The target was a muconolactone isomerase domain-containing protein from a Saprospiraceae bacterium.

Target sequence: MSENGGNIRYMVEFTIPDDFTQEMAESIPAQRNKVETYFYNGKLLSYTLAADRSKLWAIFVCHSEAELINLIEKLPMTKYLDYNYNQILFHEMITKFPSFSLN

Starting nanobody, numbered sequentially along the chain: QVQLVETGGGLVQPGGSLKLSCAASGSIANFILLGWYRQAPGKQRELVATMFLGKPINSEDSVKGRFTISRDNAKNTVYLQMNSLKPEDTAVYYCNAQGLTSSYGSYWGQGTQVTVSS

Predicted starting complex, target first:
């Protein structure tokens, strides 16, 4: 019975305000450290900034919505951002780095 | 891995102007926080000017209206325009670039000396 306790993936969209502050900028080192921790612990699969810097997208891996919210709220930058999220049904990526066409 | 190299420091008279450059060995577009700091002998390093998400957002009281940060993405260079210089501005000036991931972590230049003396 594997349905119990499976890892759930969430796509999170953060909206970066137009009127950001020095206080927000000062949170960058702590944000970077927390993101690295989440990558290391397998709680975060991807972390993407839009070219116009208006949006950050992240894929989290959690056991519940409650855990997701806890992980999001522990990010230092979250208090300056709005966010929404959706549970992911599937996420497909090419798997090839590999041995394939290094040049 | 990005290297930052500051240039443009030197000796200048009070009231003068100086433009510092910080050349990056790679693209600065991926760094979301760019800053200039200074450190006078025996003092703590202090933030002088910052550019966050492509826009200047900081104006330190002691340099307010006199120092301006800018950048040229084509040259991968960050600038500090310093006007109306005072003896109190004498310090080593450092460039800093920071991103949101370890690939674009925090990088410092070696510093360039600015001396304002009458």
């Amino acid at each position: 019975m594997s349905e119990n306790g499976g890892n759930i993936r969430y796509m999170v969209e953060f909206t970066i305000p137009d009127d950001f502050t020095q206080e927000m900028a000062e949170s960058i080192p702590a944000q970077r450290n927390k993101v690295e921790t989440y990558f290391y612990n397998g709680k975060l699969l991807s972390y993407t900034l839009a070219a116009d810097r208006s949006k950050l997208w992240a894929i989290f891996v959690c056991h519940s919505e409650a855990e997701l919210i806890n992980l999001i709220e522990k990010l230092p930058m979250t208090k300056y951002l709005d966010y929404n999220y959706n549970q992911i049904l599937f996420h497909e990526m090419i798997t090839k780095f590999p041995s394939f066409s290094l040049n | 891995q990005v290297q930052l190299v500051e240039t443009g420091g030197g000796l200048v008279q009070p009231g003068g102007s100086l433009k510092l450059s910080c050349a990056a060995s790679g693209s600065i577009a991926n760094f979301i926080l760019l800053g200039w700091y200074r450190q006078a002998p025996g003092k703590q390093r202090e933030l002088v000017a910052t550019m966050f998400l492509g826009k200047p957002i900081n104006s330190e009281d002691s340099v307010k209206g006199r120092f301006t940060i800018s950048r040229d993405n084509a040259k991968n260079t960050v600038y500090l325009q310093m006007n109306s210089l005072k003896p109190e501005d004498t310090a080593v000036y450092y460039c800093n670039a920071q991103g949101l991931t370890s690939s674009y972590g925090s990088y410092w230049g070696q510093g360039t000396q600015v001396t304002v003396s009458s």

Every structure and outcome here was computed, and none was measured.

The first design paired I57L with S102T and performed about as well in silico as the starting nanobody. In CDR2, Leu57 kept isoleucine's contact with target Phe20 and also reached Gln22, which binder Asn58 stopped touching. In CDR3, Thr102 retained a hydrogen bond to target Glu36 but lost the backbone one seen with serine. The starting nanobody remained the parent sequence.

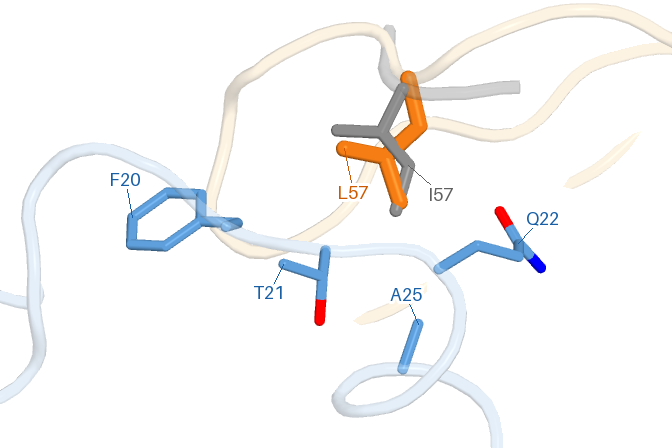
I57L near target Phe20 and Gln22, with the old side chain gray, the new one orange and target residues blue. These views use one predicted model apiece and draw its polar contacts as dashes; only those that persist from model to model count as bonds in the text.

F52I with N58H was predicted to impair binding severely. Binder Phe52 had rested against target Phe20, Met24, Ala25 and Ile28, and Asn58 against Gln22. The mutant could not be placed reliably, but a smaller, branched isoleucine might cover that hydrophobic patch less well than a ring.

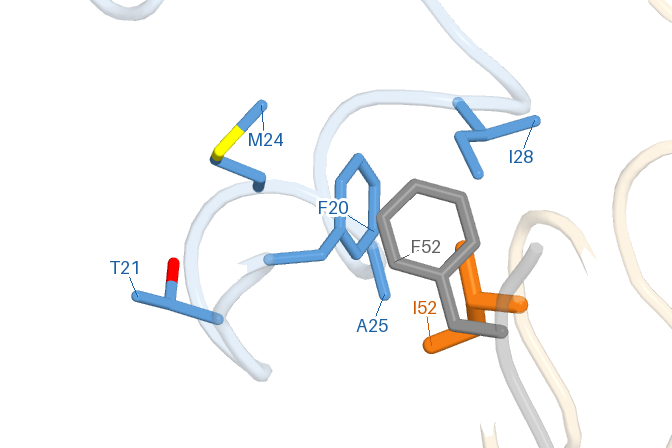
F52I beside target Phe20, Met24, Ala25 and Ile28.

With L33D, L53F and S106A, the modelled interaction got weaker. Binder Leu33, in CDR1, had touched target Ala25 and Ile28, Leu53 had met Phe20 and Arg53, and Ser106 had only grazed Arg32. The new pose was uncertain, though a charge at position 33 would plausibly suit its nonpolar neighbours poorly.

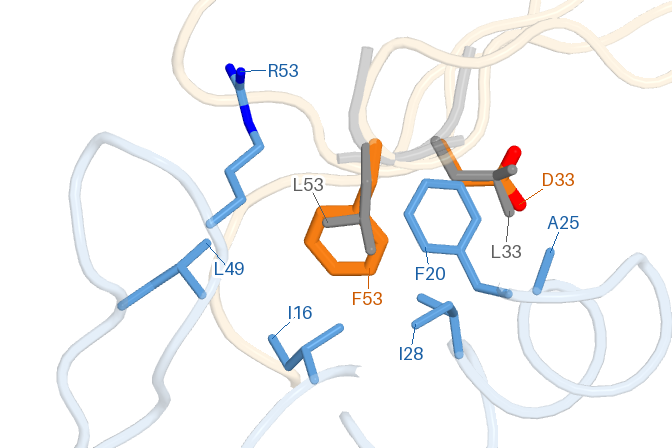
L53F and L33D laid onto the parent's pose, near target Phe20, Ala25, Ile28 and Arg53.

A design carrying N58H and Q98W underperformed badly in silico and had no dependable pose. Binder Gln98 had sat just within reach of target Ile28, Pro29 and Arg32, where tryptophan may have been too bulky. Replacing Asn58, next to target Gln22, could also have contributed.

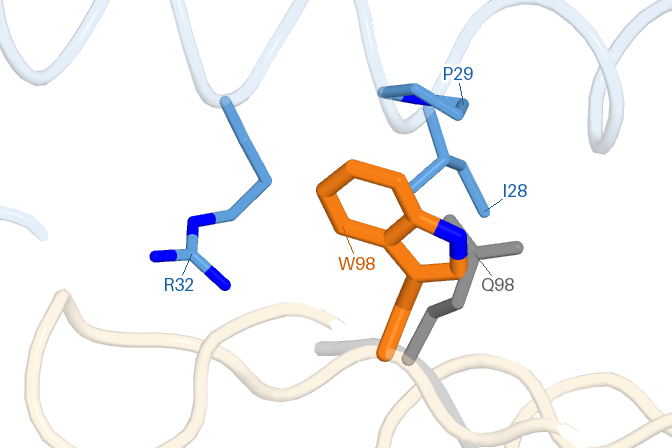
Q98W near target Ile28, Pro29 and Arg32.

Under F52I, N58T and G99Y, the modelled interface deteriorated sharply, leaving the binder's position unclear. Besides removing the Phe52 ring, this design altered Gly99, whose backbone had hydrogen-bonded to target Arg32. Glycine permits close approaches and backbone angles that tyrosine may not have matched.

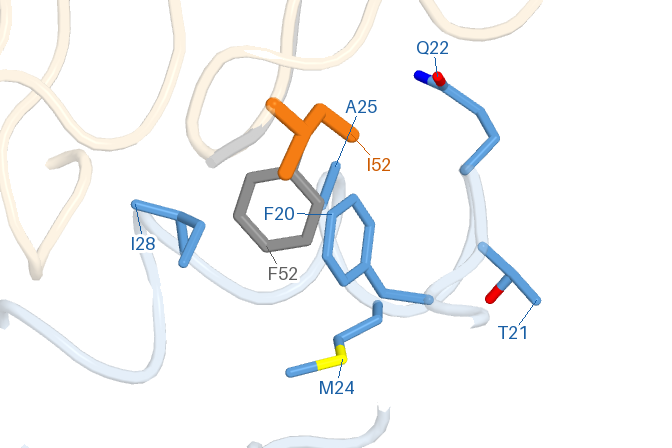
F52I laid onto the parent's pose, beside target Phe20, Met24, Ala25 and Ile28.

L33Y, F52E and L100A together made the modelled interaction far weaker. No trustworthy pose emerged, but all three had been hydrophobic contacts. The binder gained a hydroxyl near target Ala25 and Ile28, gained a charge facing the Phe20 patch, and lost most of the leucine that had leaned on Tyr47 and Leu56.

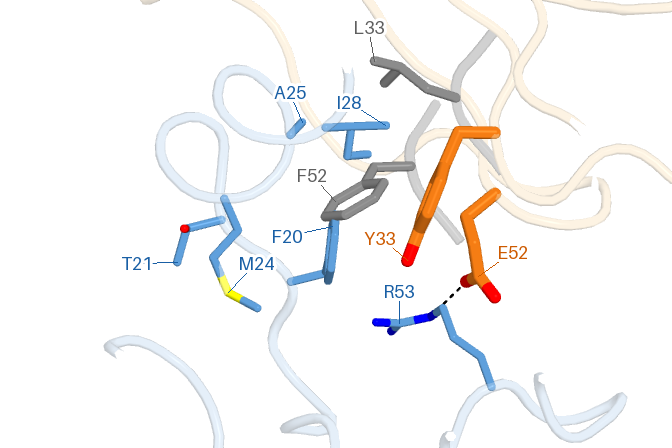
F52E and L33Y near target Phe20, Met24, Ala25 and Ile28.

Next came F52Y, I57F and G99S, which were predicted to impair binding greatly. Binder Phe52 and Ile57 had both touched target Phe20, so enlarging both may have crowded it, while serine may have disturbed the backbone that met Arg32. Without a reliable pose, these remained guesses.

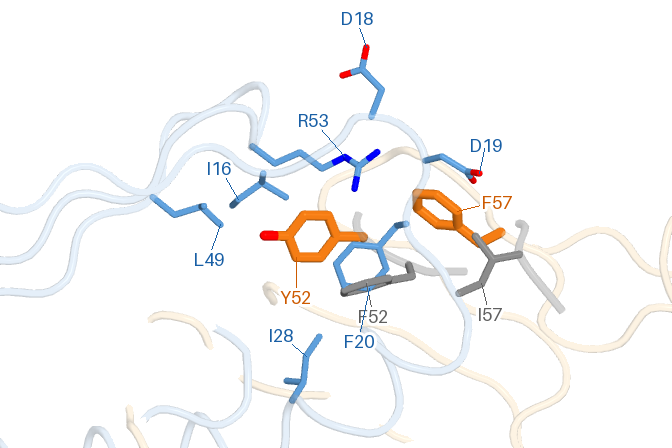
F52Y and I57F near target Ile16, Phe20 and Ile28.

The combination of L33Y, L100F and S102R underperformed in silico. Larger aromatics replaced the leucines facing target Ala25 and Ile28 and target Tyr47 and Leu56. Arginine could in principle have paired with target Glu36, serine's former partner, but the pose was too uncertain to show any such salt bridge.

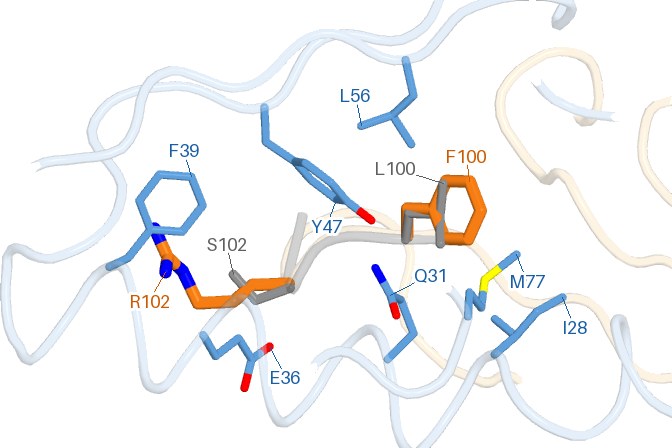
L100F and S102R near target Glu36, Tyr47 and Leu56.

When I32L accompanied F52I, the modelled interface deteriorated severely and no clear pose was found. Binder Ile32 and Phe52 had both pressed against target Ile28. F52I had now fared badly alongside different mutations, which cast suspicion on the missing ring without isolating it.

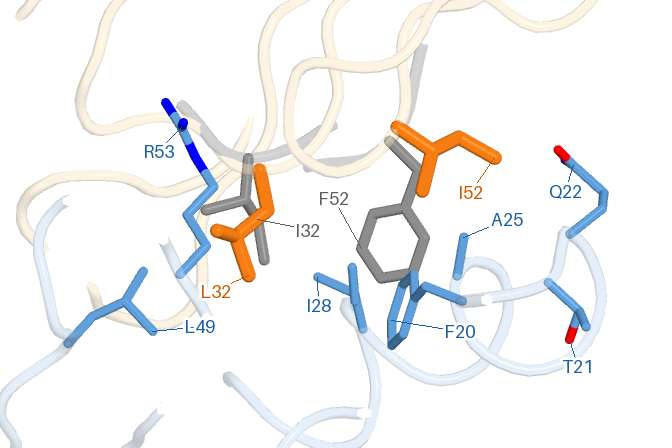
F52I and I32L near target Phe20, Ala25 and Ile28.

I57L with S102A outperformed the parent sequence in silico. Leu57 again touched target Phe20 and Gln22 as binder Asn58 let go. Ala102 gave up serine's hydrogen bonds to target Glu36 and only brushed that residue and Arg32. The first design differed solely in having threonine here, so alanine was preferred in this setting, although the contacts did not explain why. Both mutations were carried forward.

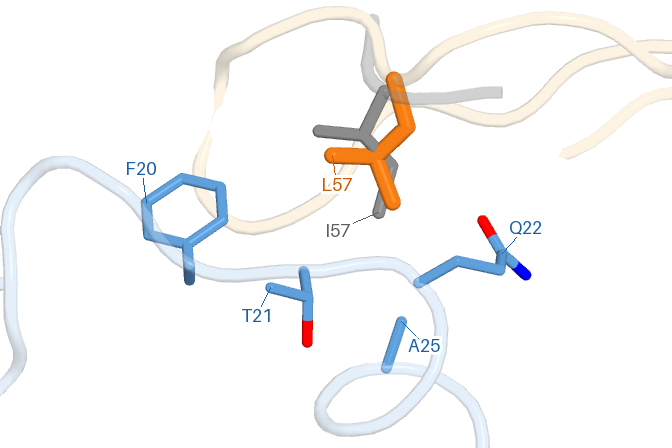
I57L near target Phe20, Thr21, Gln22 and Ala25.

Adding N58K and S106N left the modelled interaction essentially unchanged. Neither residue at binder position 58 held a consistent contact, and Asn106 skimmed target Arg32 as serine had. Binder Ala102 gained packing and a backbone hydrogen bond with target Glu36, without net benefit, so the parent sequence stayed.

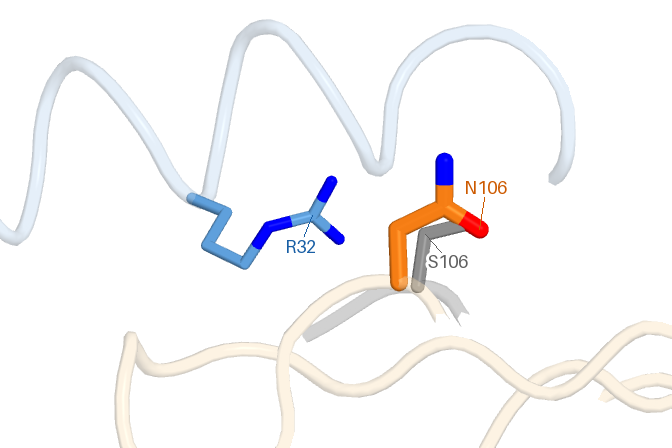
S106N near target Arg32.

L33F and S106E were predicted to improve binding. Phe33 kept leucine's contacts with target Ala25 and Ile28, perhaps covering them more fully. Glu106 remained at the edge of target Arg32, where its opposite charge may have helped. Elsewhere, binder Leu53 reached target Ile16, and Ala102 gained packing and a backbone hydrogen bond with Glu36. Neither mutation could be credited alone, and both entered the parent sequence.

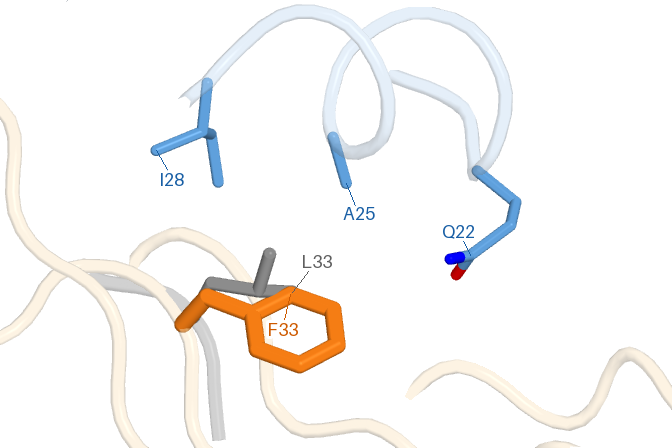
L33F beside target Gln22, Ala25 and Ile28.

With L53D and G54D, the modelled interaction got much weaker. Binder Leu53 had nestled against target Ile16, Phe20 and Arg53, and Gly54 had lain just beside that arginine. The mutant's pose was unresolved, but any attraction to the arginine apparently failed to repay the loss of leucine's packing or glycine's flexibility.

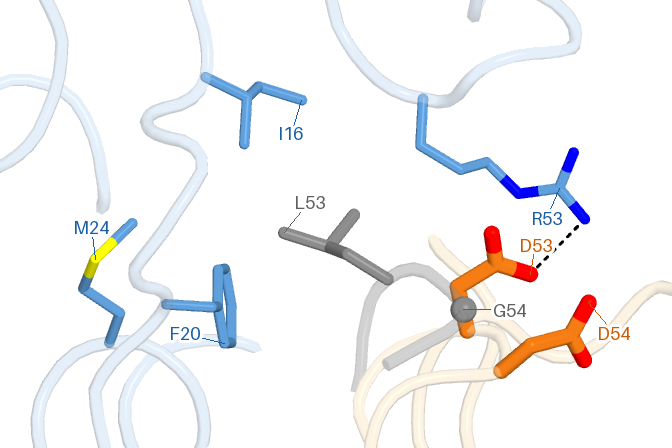
L53D and G54D near target Ile16, Phe20 and Arg53.

The modelled interface improved with A29Q, T101I and S103R. Gln29 preserved alanine's backbone hydrogen bond to target Arg53, and Arg103, like serine, found no lasting partner. Ile101 lay against target Tyr47 as threonine had, possibly offering the ring a more hydrophobic surface. The contacts did not single out a cause, and all three mutations joined the parent sequence.

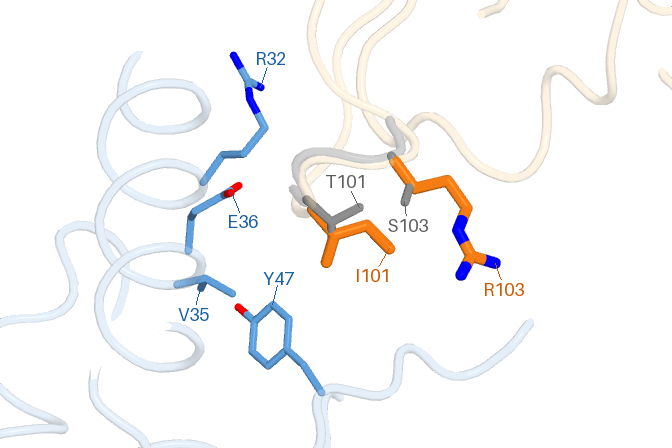
T101I and S103R near target Arg32, Val35, Glu36 and Tyr47.

I32S plus F52K underperformed by a wide margin in silico, with no credible pose. Serine shortened the binder side chain that had met target Ile28, and lysine brought a charge to the patch of Phe20, Met24, Ala25 and Ile28. Both probably undermined hydrophobic packing.

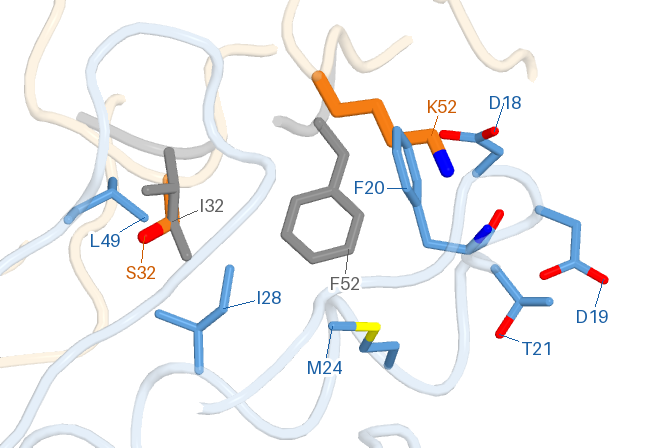
F52K and I32S laid onto the parent's pose, near target Phe20, Met24 and Ile28.

L53R with G105Q was predicted to impair binding heavily. The binder's new arginine hydrogen-bonded to the backbone of target Ile16 and Pro17 and touched Asp18, Arg53 and Ser54, but lost leucine's contact with Phe20. Gln105 met target Arg32 more closely than glycine had. The pose shifted, giving binder Phe31 and Ile32 new contacts while pulling Phe52 off target Met24, Ala25 and Ile28. That lost packing seemed to outweigh the gains.

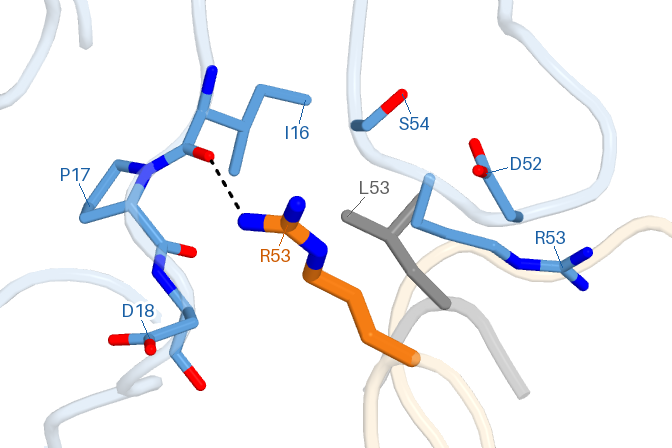
L53R near target Ile16, Pro17, Asp18 and Arg53, with the old binder laid onto the new pose.

Combining L53D with G99Y made the modelled interface deteriorate drastically. The binder could not be positioned with any certainty. It had lost both the leucine against target Ile16, Phe20 and Arg53 and the glycine whose backbone met Arg32, and either loss could have been responsible.

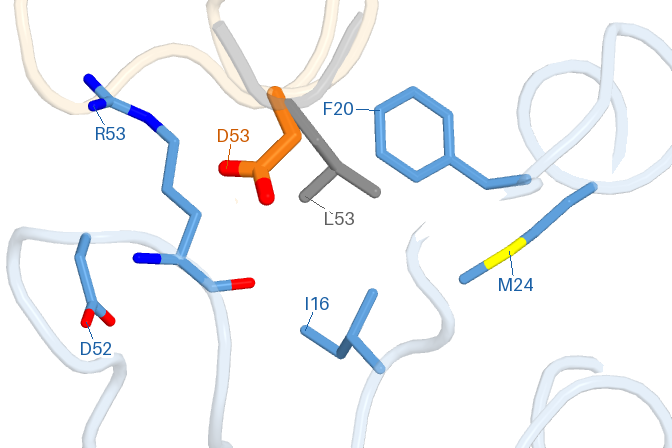
L53D laid onto the parent's pose, near target Ile16, Phe20 and Arg53.

For L100F with Y104G, the modelled interaction was far weaker and the pose unreliable. Binder Leu100 had fitted against target Gln31, Tyr47 and Leu56, a site that may not suit a rigid ring. Tyr104 had hardly reached target Arg32, but glycine there could have loosened CDR3.

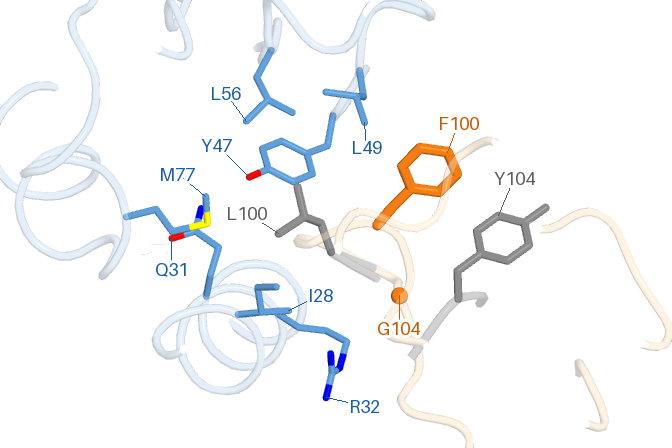
L100F and Y104G laid onto the parent's pose, near target Gln31, Arg32, Tyr47 and Leu56.

L53Q and E106Q strongly underperformed in silico. Gln53 hydrogen-bonded to the backbone of target Ile16 and Arg53 but left Phe20, while Gln106 stayed peripheral, near Pro29 and Arg32. Binder Phe33, Phe52 and Gln98 found new contacts, yet Ile32 lost target Ile28, and Phe52 lost Ala25 and Ile28. As with arginine at position 53, new hydrogen bonds appeared to be poor compensation for hydrophobic packing.

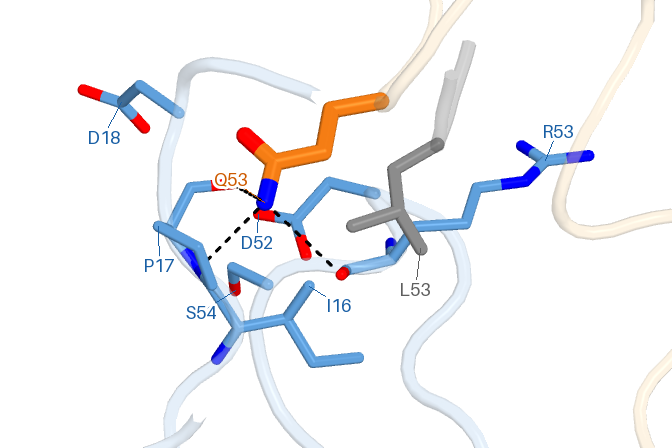
L53Q near target Ile16, Asp18 and Arg53, with the old binder laid onto the new pose.

The best design overall carried A29Q, L33F, I57L, T101I, S102A, S103R and S106E. It far outperformed the starting nanobody in silico, and its interface was predicted with confidence.

Final sequence: QVQLVETGGGLVQPGGSLKLSCAASGSIQNFIFLGWYRQAPGKQRELVATMFLGKPLNSEDSVKGRFTISRDNAKNTVYLQMNSLKPEDTAVYYCNAQGLIARYGEYWGQGTQVTVSS

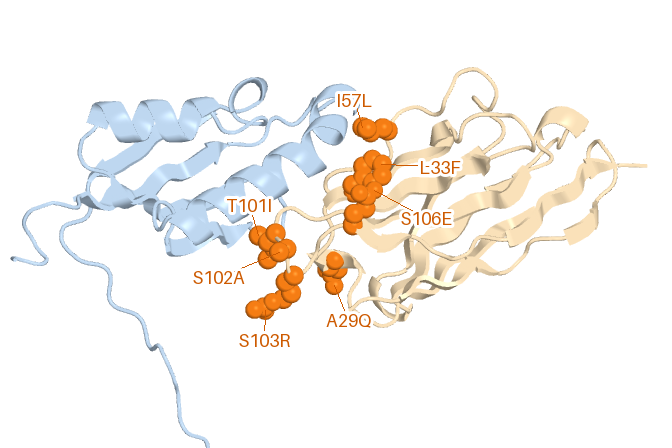
The whole final complex, with the target pale blue, the binder pale orange and side chains that differ from the start shown as orange spheres.

The predictions favored hydrophobic coverage of two target regions. Around target Ile16, Phe20, Met24, Ala25 and Ile28, they favored the binder's Phe52 and Leu53, supported by Ile32, Phe33 and Leu57. At target Tyr47, they favored aliphatic Leu100 and Ile101, with the leucine also reaching Gln31 and Leu56. Binder Gly99 supplied a backbone hydrogen bond to target Arg32, as position 29 did to Arg53. Next to target Glu36, a small alanine at 102 served better than threonine, while peripheral positions 103 and 106 accepted charges.

The predictions argued against charged or polar side chains at binder positions 32, 33, 52 and 53, and against trading hydrophobic packing for extra hydrogen bonds. Every design that replaced Ile32, Phe52, Leu53, Gly99 or Leu100 fared worse, even with similar residues. Those replacements always came with other mutations, so the evidence favored preserving that group without establishing each member's share.